# Mutating a minibinder against a HicB family antitoxin

The binder covers a set of strands, with their neighbouring loops and helices, on a type II toxin-antitoxin system HicB family antitoxin from Alphaproteobacteria. This surface mixes small and nonpolar residues with acidic ones.

Target sequence: MSRYVALIDGKAGAYGVVFPGLPGCTAMGTTMDEALANAAEALRDWAEATEESGTKIPAPRPLELLRRDAEVKRALAEGASLATVPLVRETGKPVKANLSIDSGVLAAMDEEARRRNLTRSAFVEMLARTMLTRVA

Starting binder: MKYEEAIRALLKLIEKLSEENKDSKPFKRLKKSLRKYLKNGEYSPSPTTFRILIDSIADYLEESGFPESKEVVKNVREIIEE

All structures and binding outcomes here are computed predictions, not laboratory measurements.

The 82-residue binder meets the target through its second helix, its third helix and the loop between them. Each mutant is built from and compared with the reference, the best design so far. Residues belong to the binder unless assigned to the target.

## Ile57Thr and Asp59Glu

Q: How does the third helix take these mutations?

A: The mutant underperforms badly in silico. Position 57 still grazes target Gly24 and position 59 still meets target Pro23, while Lys36 and Pro45 lose contacts elsewhere. Polar threonine may disturb the binder's own packing, but neither mutation is isolated.

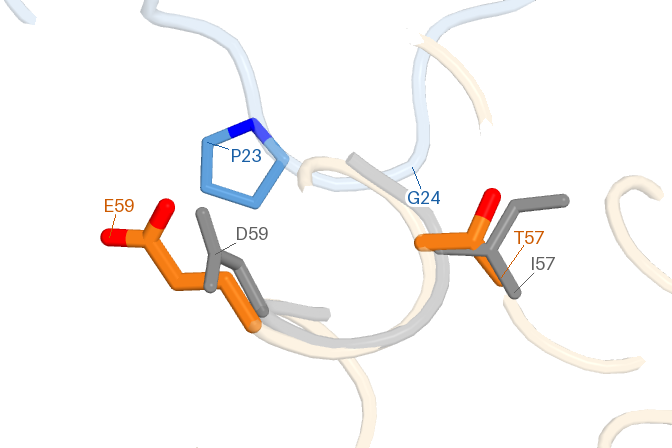
Ile57Thr and Asp59Glu near target Pro23 and Gly24, with old side chains gray, new ones orange and target residues blue. Only one of the repeated predictions is pictured each time, with dashes for its possible hydrogen bonds; the text goes by what most predictions agree on, which may be fewer bonds.

## Ser46Pro and Arg51Tyr

Q: What do a loop proline and a helix tyrosine bring?

A: This pair underperforms in silico. Ser46 hydrogen-bonds to target Asp9 and Glu78, whereas proline only rests against target Asp9 and Gly10. Position 51 has no lasting contact either way, so proline's inability to donate hydrogen bonds is the likelier cause.

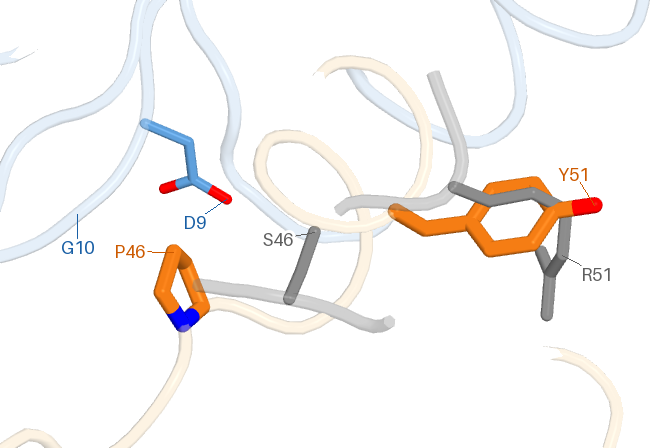
Ser46Pro and Arg51Tyr with target Asp9 and Gly10, the old binder overlaid on the new pose.

## Tyr37Val and Asp59Trp

Q: What if one side chain shrinks while another grows?

A: In silico, the mutant underperforms by a wide margin. Position 37 keeps touching target Met28 and position 59 target Pro23, which Tyr60 now leaves. These modest changes do not explain so large a drop.

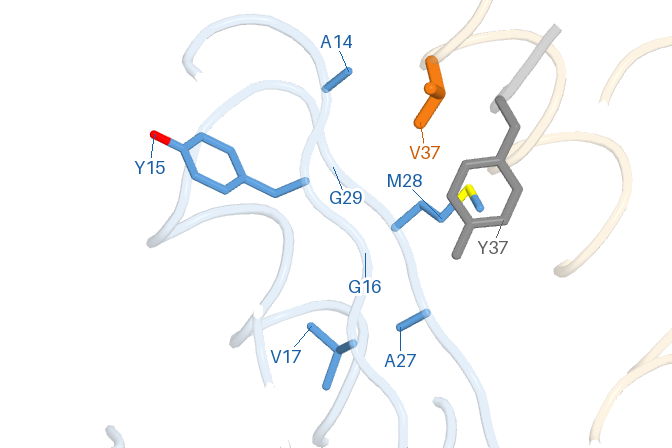
Tyr37Val near target Gly16, Ala27 and Met28.

## Arg29Lys and Tyr60Phe

Q: Do these conservative swaps matter?

A: The mutant matches the reference in silico. Lysine keeps arginine's salt bridges to target Glu41 and Asp45, and phenylalanine still covers target Pro23 and Gly24. The tyrosine hydroxyl appears dispensable.

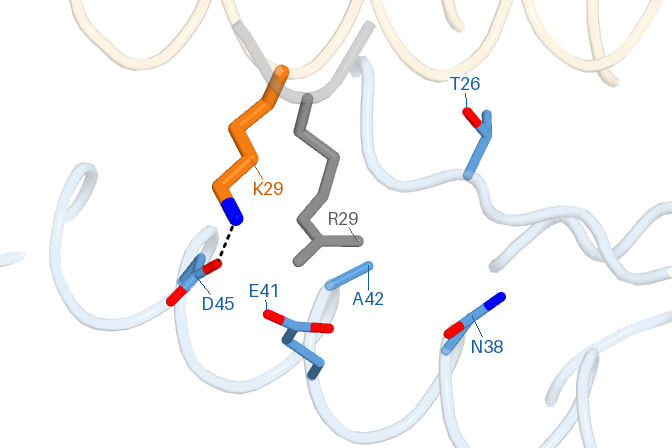
Arg29Lys near target Glu41, Ala42 and Asp45.

## Lys25Asn and Tyr60Trp

Q: How do a neutral amide and a larger ring fare?

A: Together they underperform in silico. Position 25 trades a salt bridge with target Glu48 for contact with target Ala49. Trp60 keeps target Pro23 but loses Gly24, and Lys36 loses its salt bridge. Either mutation could be responsible.

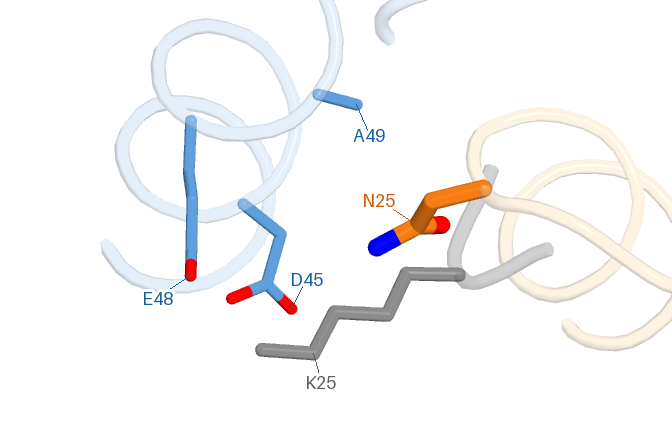
Lys25Asn near target Asp45, Glu48 and Ala49.

## Ser56Met

Q: What happens when a small polar residue becomes long and nonpolar?

A: The mutant underperforms heavily in silico. The bond between the two backbones at target Gly24 survives, but serine's side-chain hydrogen bond there disappears. Methionine reaches target Val18, Phe19 and Pro20, while Ile52 loses target Val18. The site probably suits a small hydrogen-bonding residue.

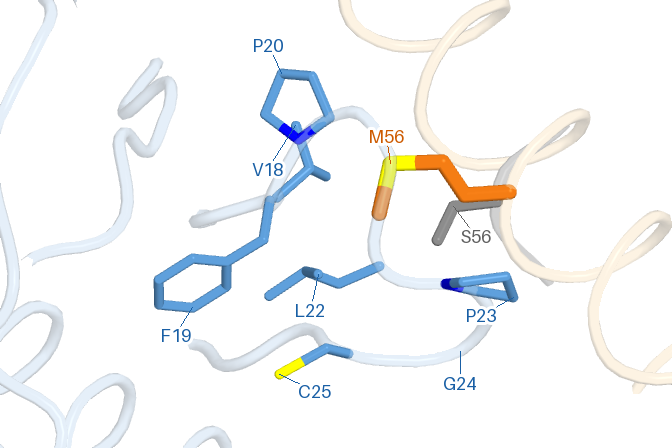
Ser56Met among target Val18, Phe19, Pro20 and Gly24.

## Lys36Tyr and Thr48Asp

Q: What comes of adding a ring and an acid?

A: Performance is about level in silico. Tyr36 gives up lysine's salt bridge to target Glu34, but adds contact with target Ala14 and Thr30 and bonds to the target Gly13 backbone. Asp48 pairs with target Arg74, yet faces the like charge of target Glu78, where threonine made hydrogen bonds. Gains and losses may cancel.

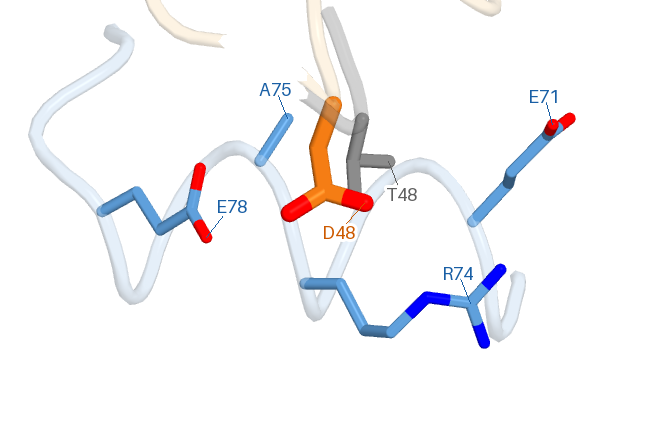
Thr48Asp near target Glu71, Arg74, Ala75 and Glu78.

## Arg29Lys and Ser46Asn

Q: How does Lys29 fare alongside a loop asparagine?

A: The combination underperforms in silico. Lys29 bridges to target Asp45 but no longer to Glu41, and Asn46 loses serine's bonds to the side chains of target Asp9 and Glu78, keeping those that involve backbone. Since Arg29Lys is tolerated with Tyr60Phe, suspicion falls on Ser46Asn.

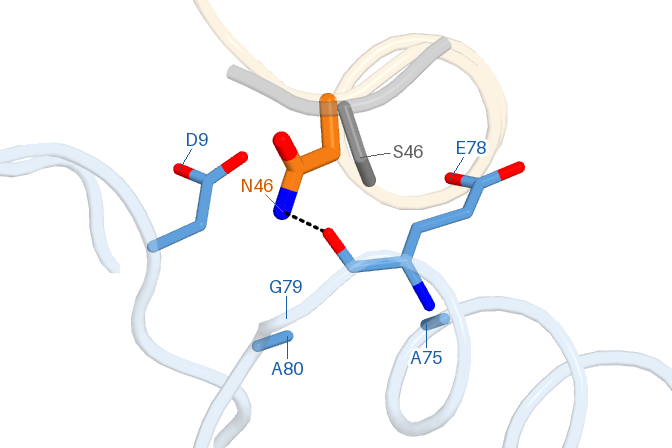
Ser46Asn near target Asp9 and Glu78.

## Glu63Lys

Q: Does reversing this charge make a difference?

A: Hardly any shows in silico. Glutamate lies against target Pro23, while lysine only brushes it, suggesting that this contact contributes little.

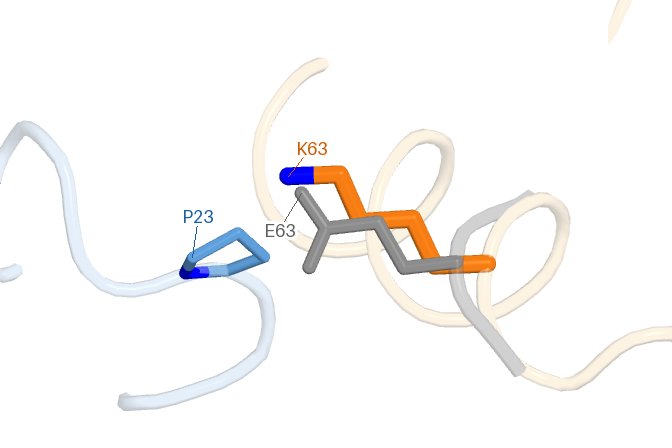
Glu63Lys beside target Pro23.

## Asn40Asp

Q: What if this amide becomes an acid?

A: The mutant ties with the reference in silico. Asparagine's faint contacts with target Gly13, Ala14 and Thr30 fade, apparently at little cost.

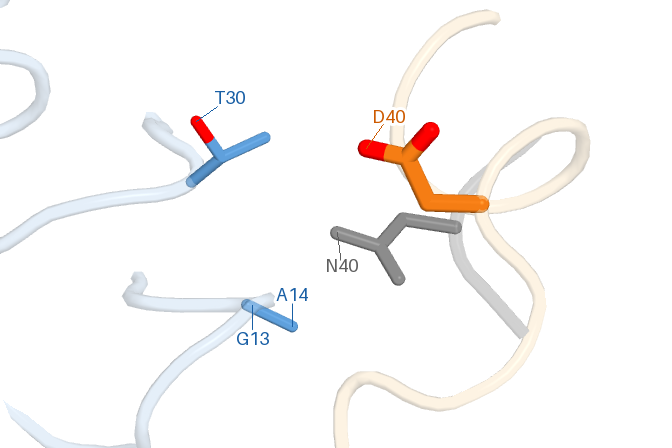
Asn40Asp near target Gly13, Ala14 and Thr30.

## Pro45Leu

Q: How does the loop respond to leucine?

A: The mutant outperforms in silico and becomes the reference. Both residues touch target Asp9, while Lys36 loses its salt bridge and Tyr43 leaves target Gly16. These contacts do not explain the gain; removing proline may let the loop settle differently.

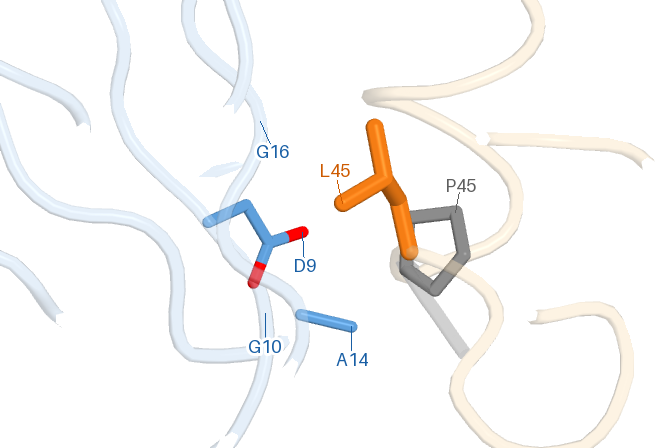
Pro45Leu near target Asp9, Gly10, Ala14 and Gly16.

## Lys36Phe and Ser44Lys

Q: What follows when one lysine goes and another arrives?

A: This pair outperforms in silico, and both mutations carry forward. Where Lys36 touched only target Met28, phenylalanine spreads across target Ala14, Met28, Gly29 and Thr30. Position 44 moves from skimming target Lys11 to resting on target Ala14. A flat ring plausibly suits this patch, though the credit cannot be divided.

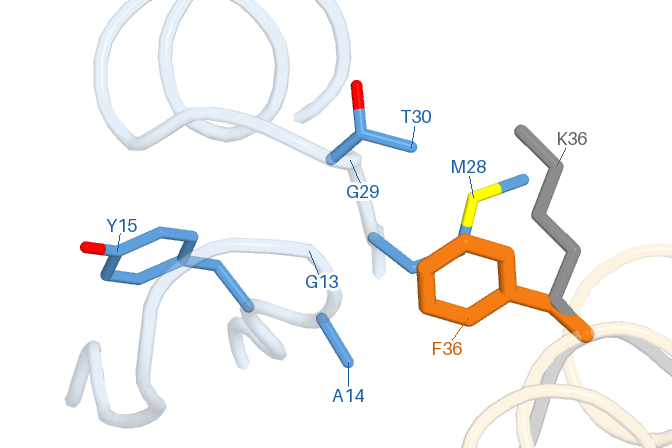
Lys36Phe near target Ala14, Met28, Gly29 and Thr30.

## Lys32Arg and Glu63Asn

Q: What do a different base and a neutral amide change?

A: The result is roughly unchanged in silico. Arginine keeps lysine's contact with target Met28, and Asn63 draws back from target Pro23. Lys25 loses its bridge to target Glu48, which therefore seems nonessential.

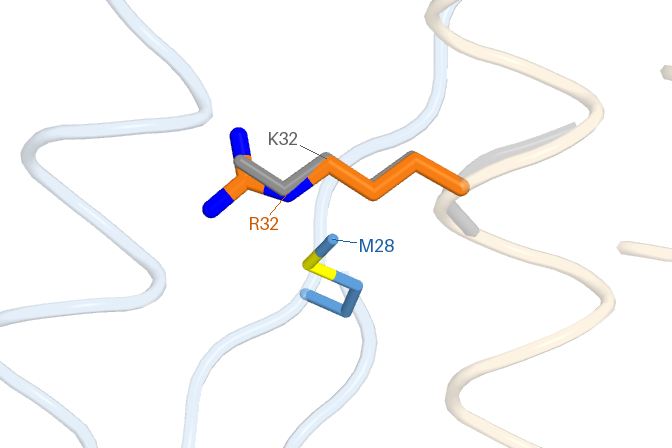
Lys32Arg beside target Met28.

## Phe36Ile and Thr48Ser

Q: How do smaller side chains fare at these positions?

A: They underperform in silico. Isoleucine keeps target Met28 and Gly29 but misses Ala14 and Thr30. Serine preserves the hydrogen bonds to target Glu78 but loses contact with target Glu71. Reduced packing at either site could account for the drop.

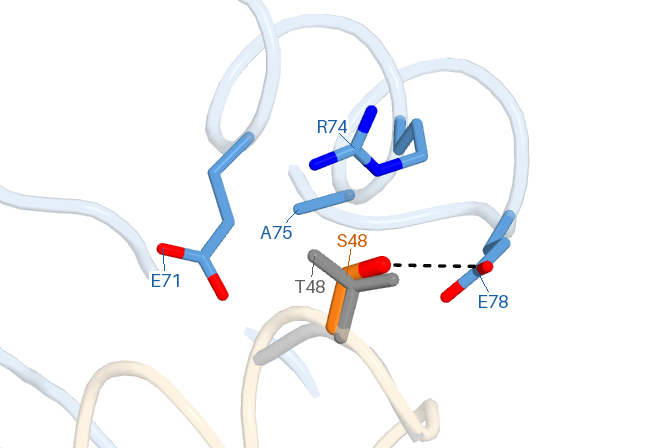
Thr48Ser near target Glu71, Arg74, Ala75 and Glu78.

## Phe36Met and Leu45Ala

Q: What about a flexible chain at 36 and a methyl group at 45?

A: In silico, this mutant underperforms. Methionine lacks the ring's contacts with target Ala14 and Thr30. Alanine reaches only target Asp9, whereas leucine in this reference also meets target Tyr15 and Gly16. Both losses may matter.

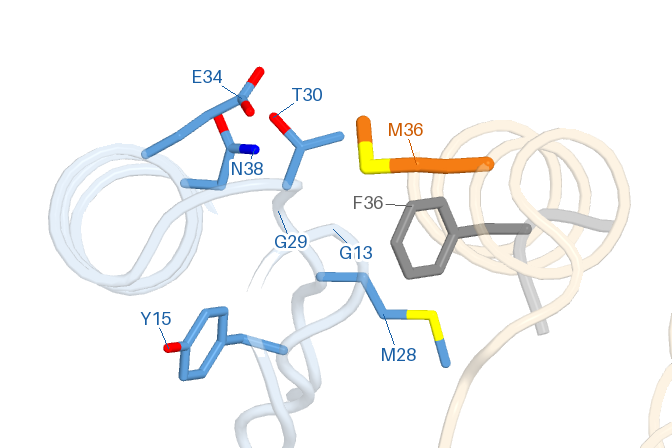
Phe36Met near target Met28, Gly29 and Thr30.

## Arg29Ile and Phe36Asn

Q: What if position 29 turns nonpolar and position 36 polar?

A: The mutant underperforms the reference in silico. Isoleucine touches target Ala42 and Asp45 but cannot form arginine's salt bridge. Of the ring's partners, asparagine retains only target Met28. Either change could contribute.

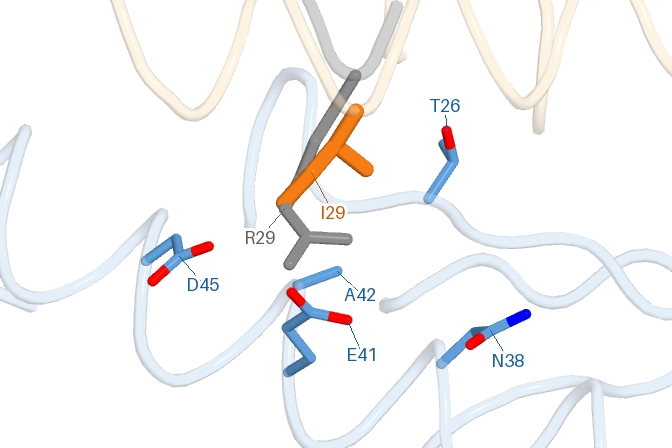
Arg29Ile near target Ala42 and Asp45.

## Tyr37Leu and Ile52Leu

Q: How does leucine serve at both sites?

A: It keeps pace with the reference in silico. Leu37 stays on target Met28, losing target Gly16 and a hydrogen bond to the target Ala27 backbone. Leu52 keeps target Glu71 but leaves Val18. Both sites seem to tolerate this sizeable nonpolar substitute.

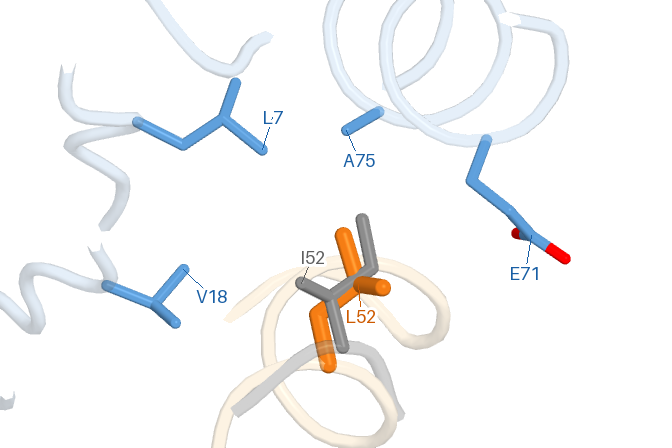
Ile52Leu near target Leu7, Val18, Glu71 and Ala75.

## Arg29Asn and Ser33Asp

Q: What do an amide and an acid one helical turn apart do?

A: They outperform in silico, and both join the reference. Position 29 exchanges its salt bridge with target Asp45 for a hydrogen bond to the target Thr26 backbone. Where serine made only glancing contact, Asp33 bonds to target Thr26 and the target Ala27 backbone and lies against target Met28. Short polar groups may suit this strand, although neither is tested alone.

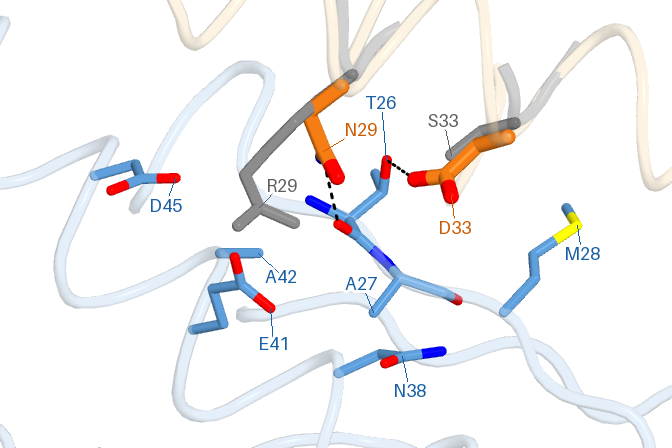
Arg29Asn and Ser33Asp near target Thr26, Ala27, Met28 and Asp45.

## Phe36Ile

Q: What does isoleucine at 36 do on its own?

A: It underperforms in silico. Isoleucine holds target Met28 but loses Ala14, Gly29 and Thr30, and Lys44 slips off target Lys11. This single mutation supports the inference that the ring's broad coverage matters.

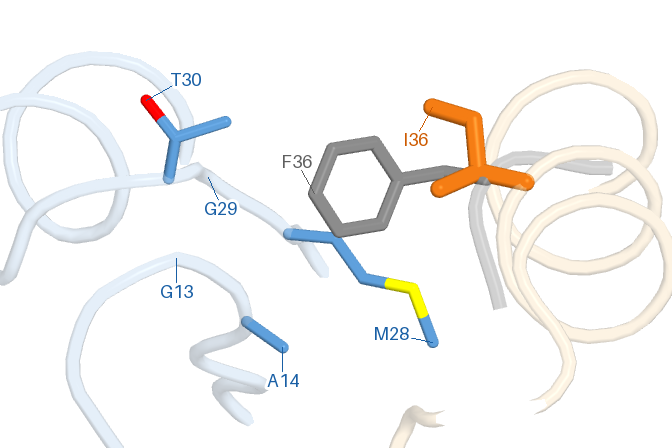
Phe36Ile near target Ala14, Met28, Gly29 and Thr30.

## Arg29Asn, Ser33Asp, Lys36Phe, Ser44Lys and Pro45Leu together

The best design carries these five mutations. It far outperforms the starting binder in silico, and its interface is predicted with confidence.

Final binder: MKYEEAIRALLKLIEKLSEENKDSKPFKNLKKDLRFYLKNGEYKLSPTTFRILIDSIADYLEESGFPESKEVVKNVREIIEE

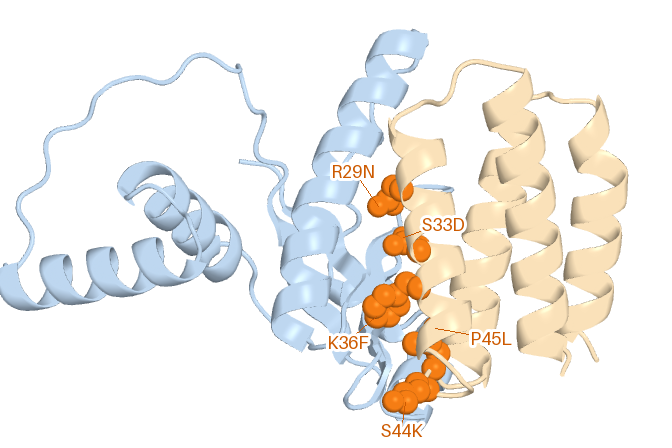
The final complex, with the target pale blue, the binder pale orange and mutated side chains as orange spheres.

## What this target wants from a binder

On the second helix, the predictions favor phenylalanine at 36, spread over target Ala14, Met28, Gly29 and Thr30, and the short polar pair Asn29 and Asp33, bonding to target Thr26 and Ala27. In the loop they favor Leu45, Lys44 (introduced only with Phe36), and Ser46 donating hydrogen bonds to target Asp9 and Glu78.

On the third helix, the favored design keeps Thr48 bonded to target Glu78, the small Ser56 bonded to target Gly24, and a tyrosine at 60 over target Pro23, where phenylalanine also appears acceptable. Positions 40 and 63 look permissive.

The predictions argue most directly against methionine at 56 and isoleucine at 36. Paired mutants also caution against other nonaromatic residues at 36, against replacing Ser46, and strongly against Ile57Thr with Asp59Glu or Tyr37Val with Asp59Trp.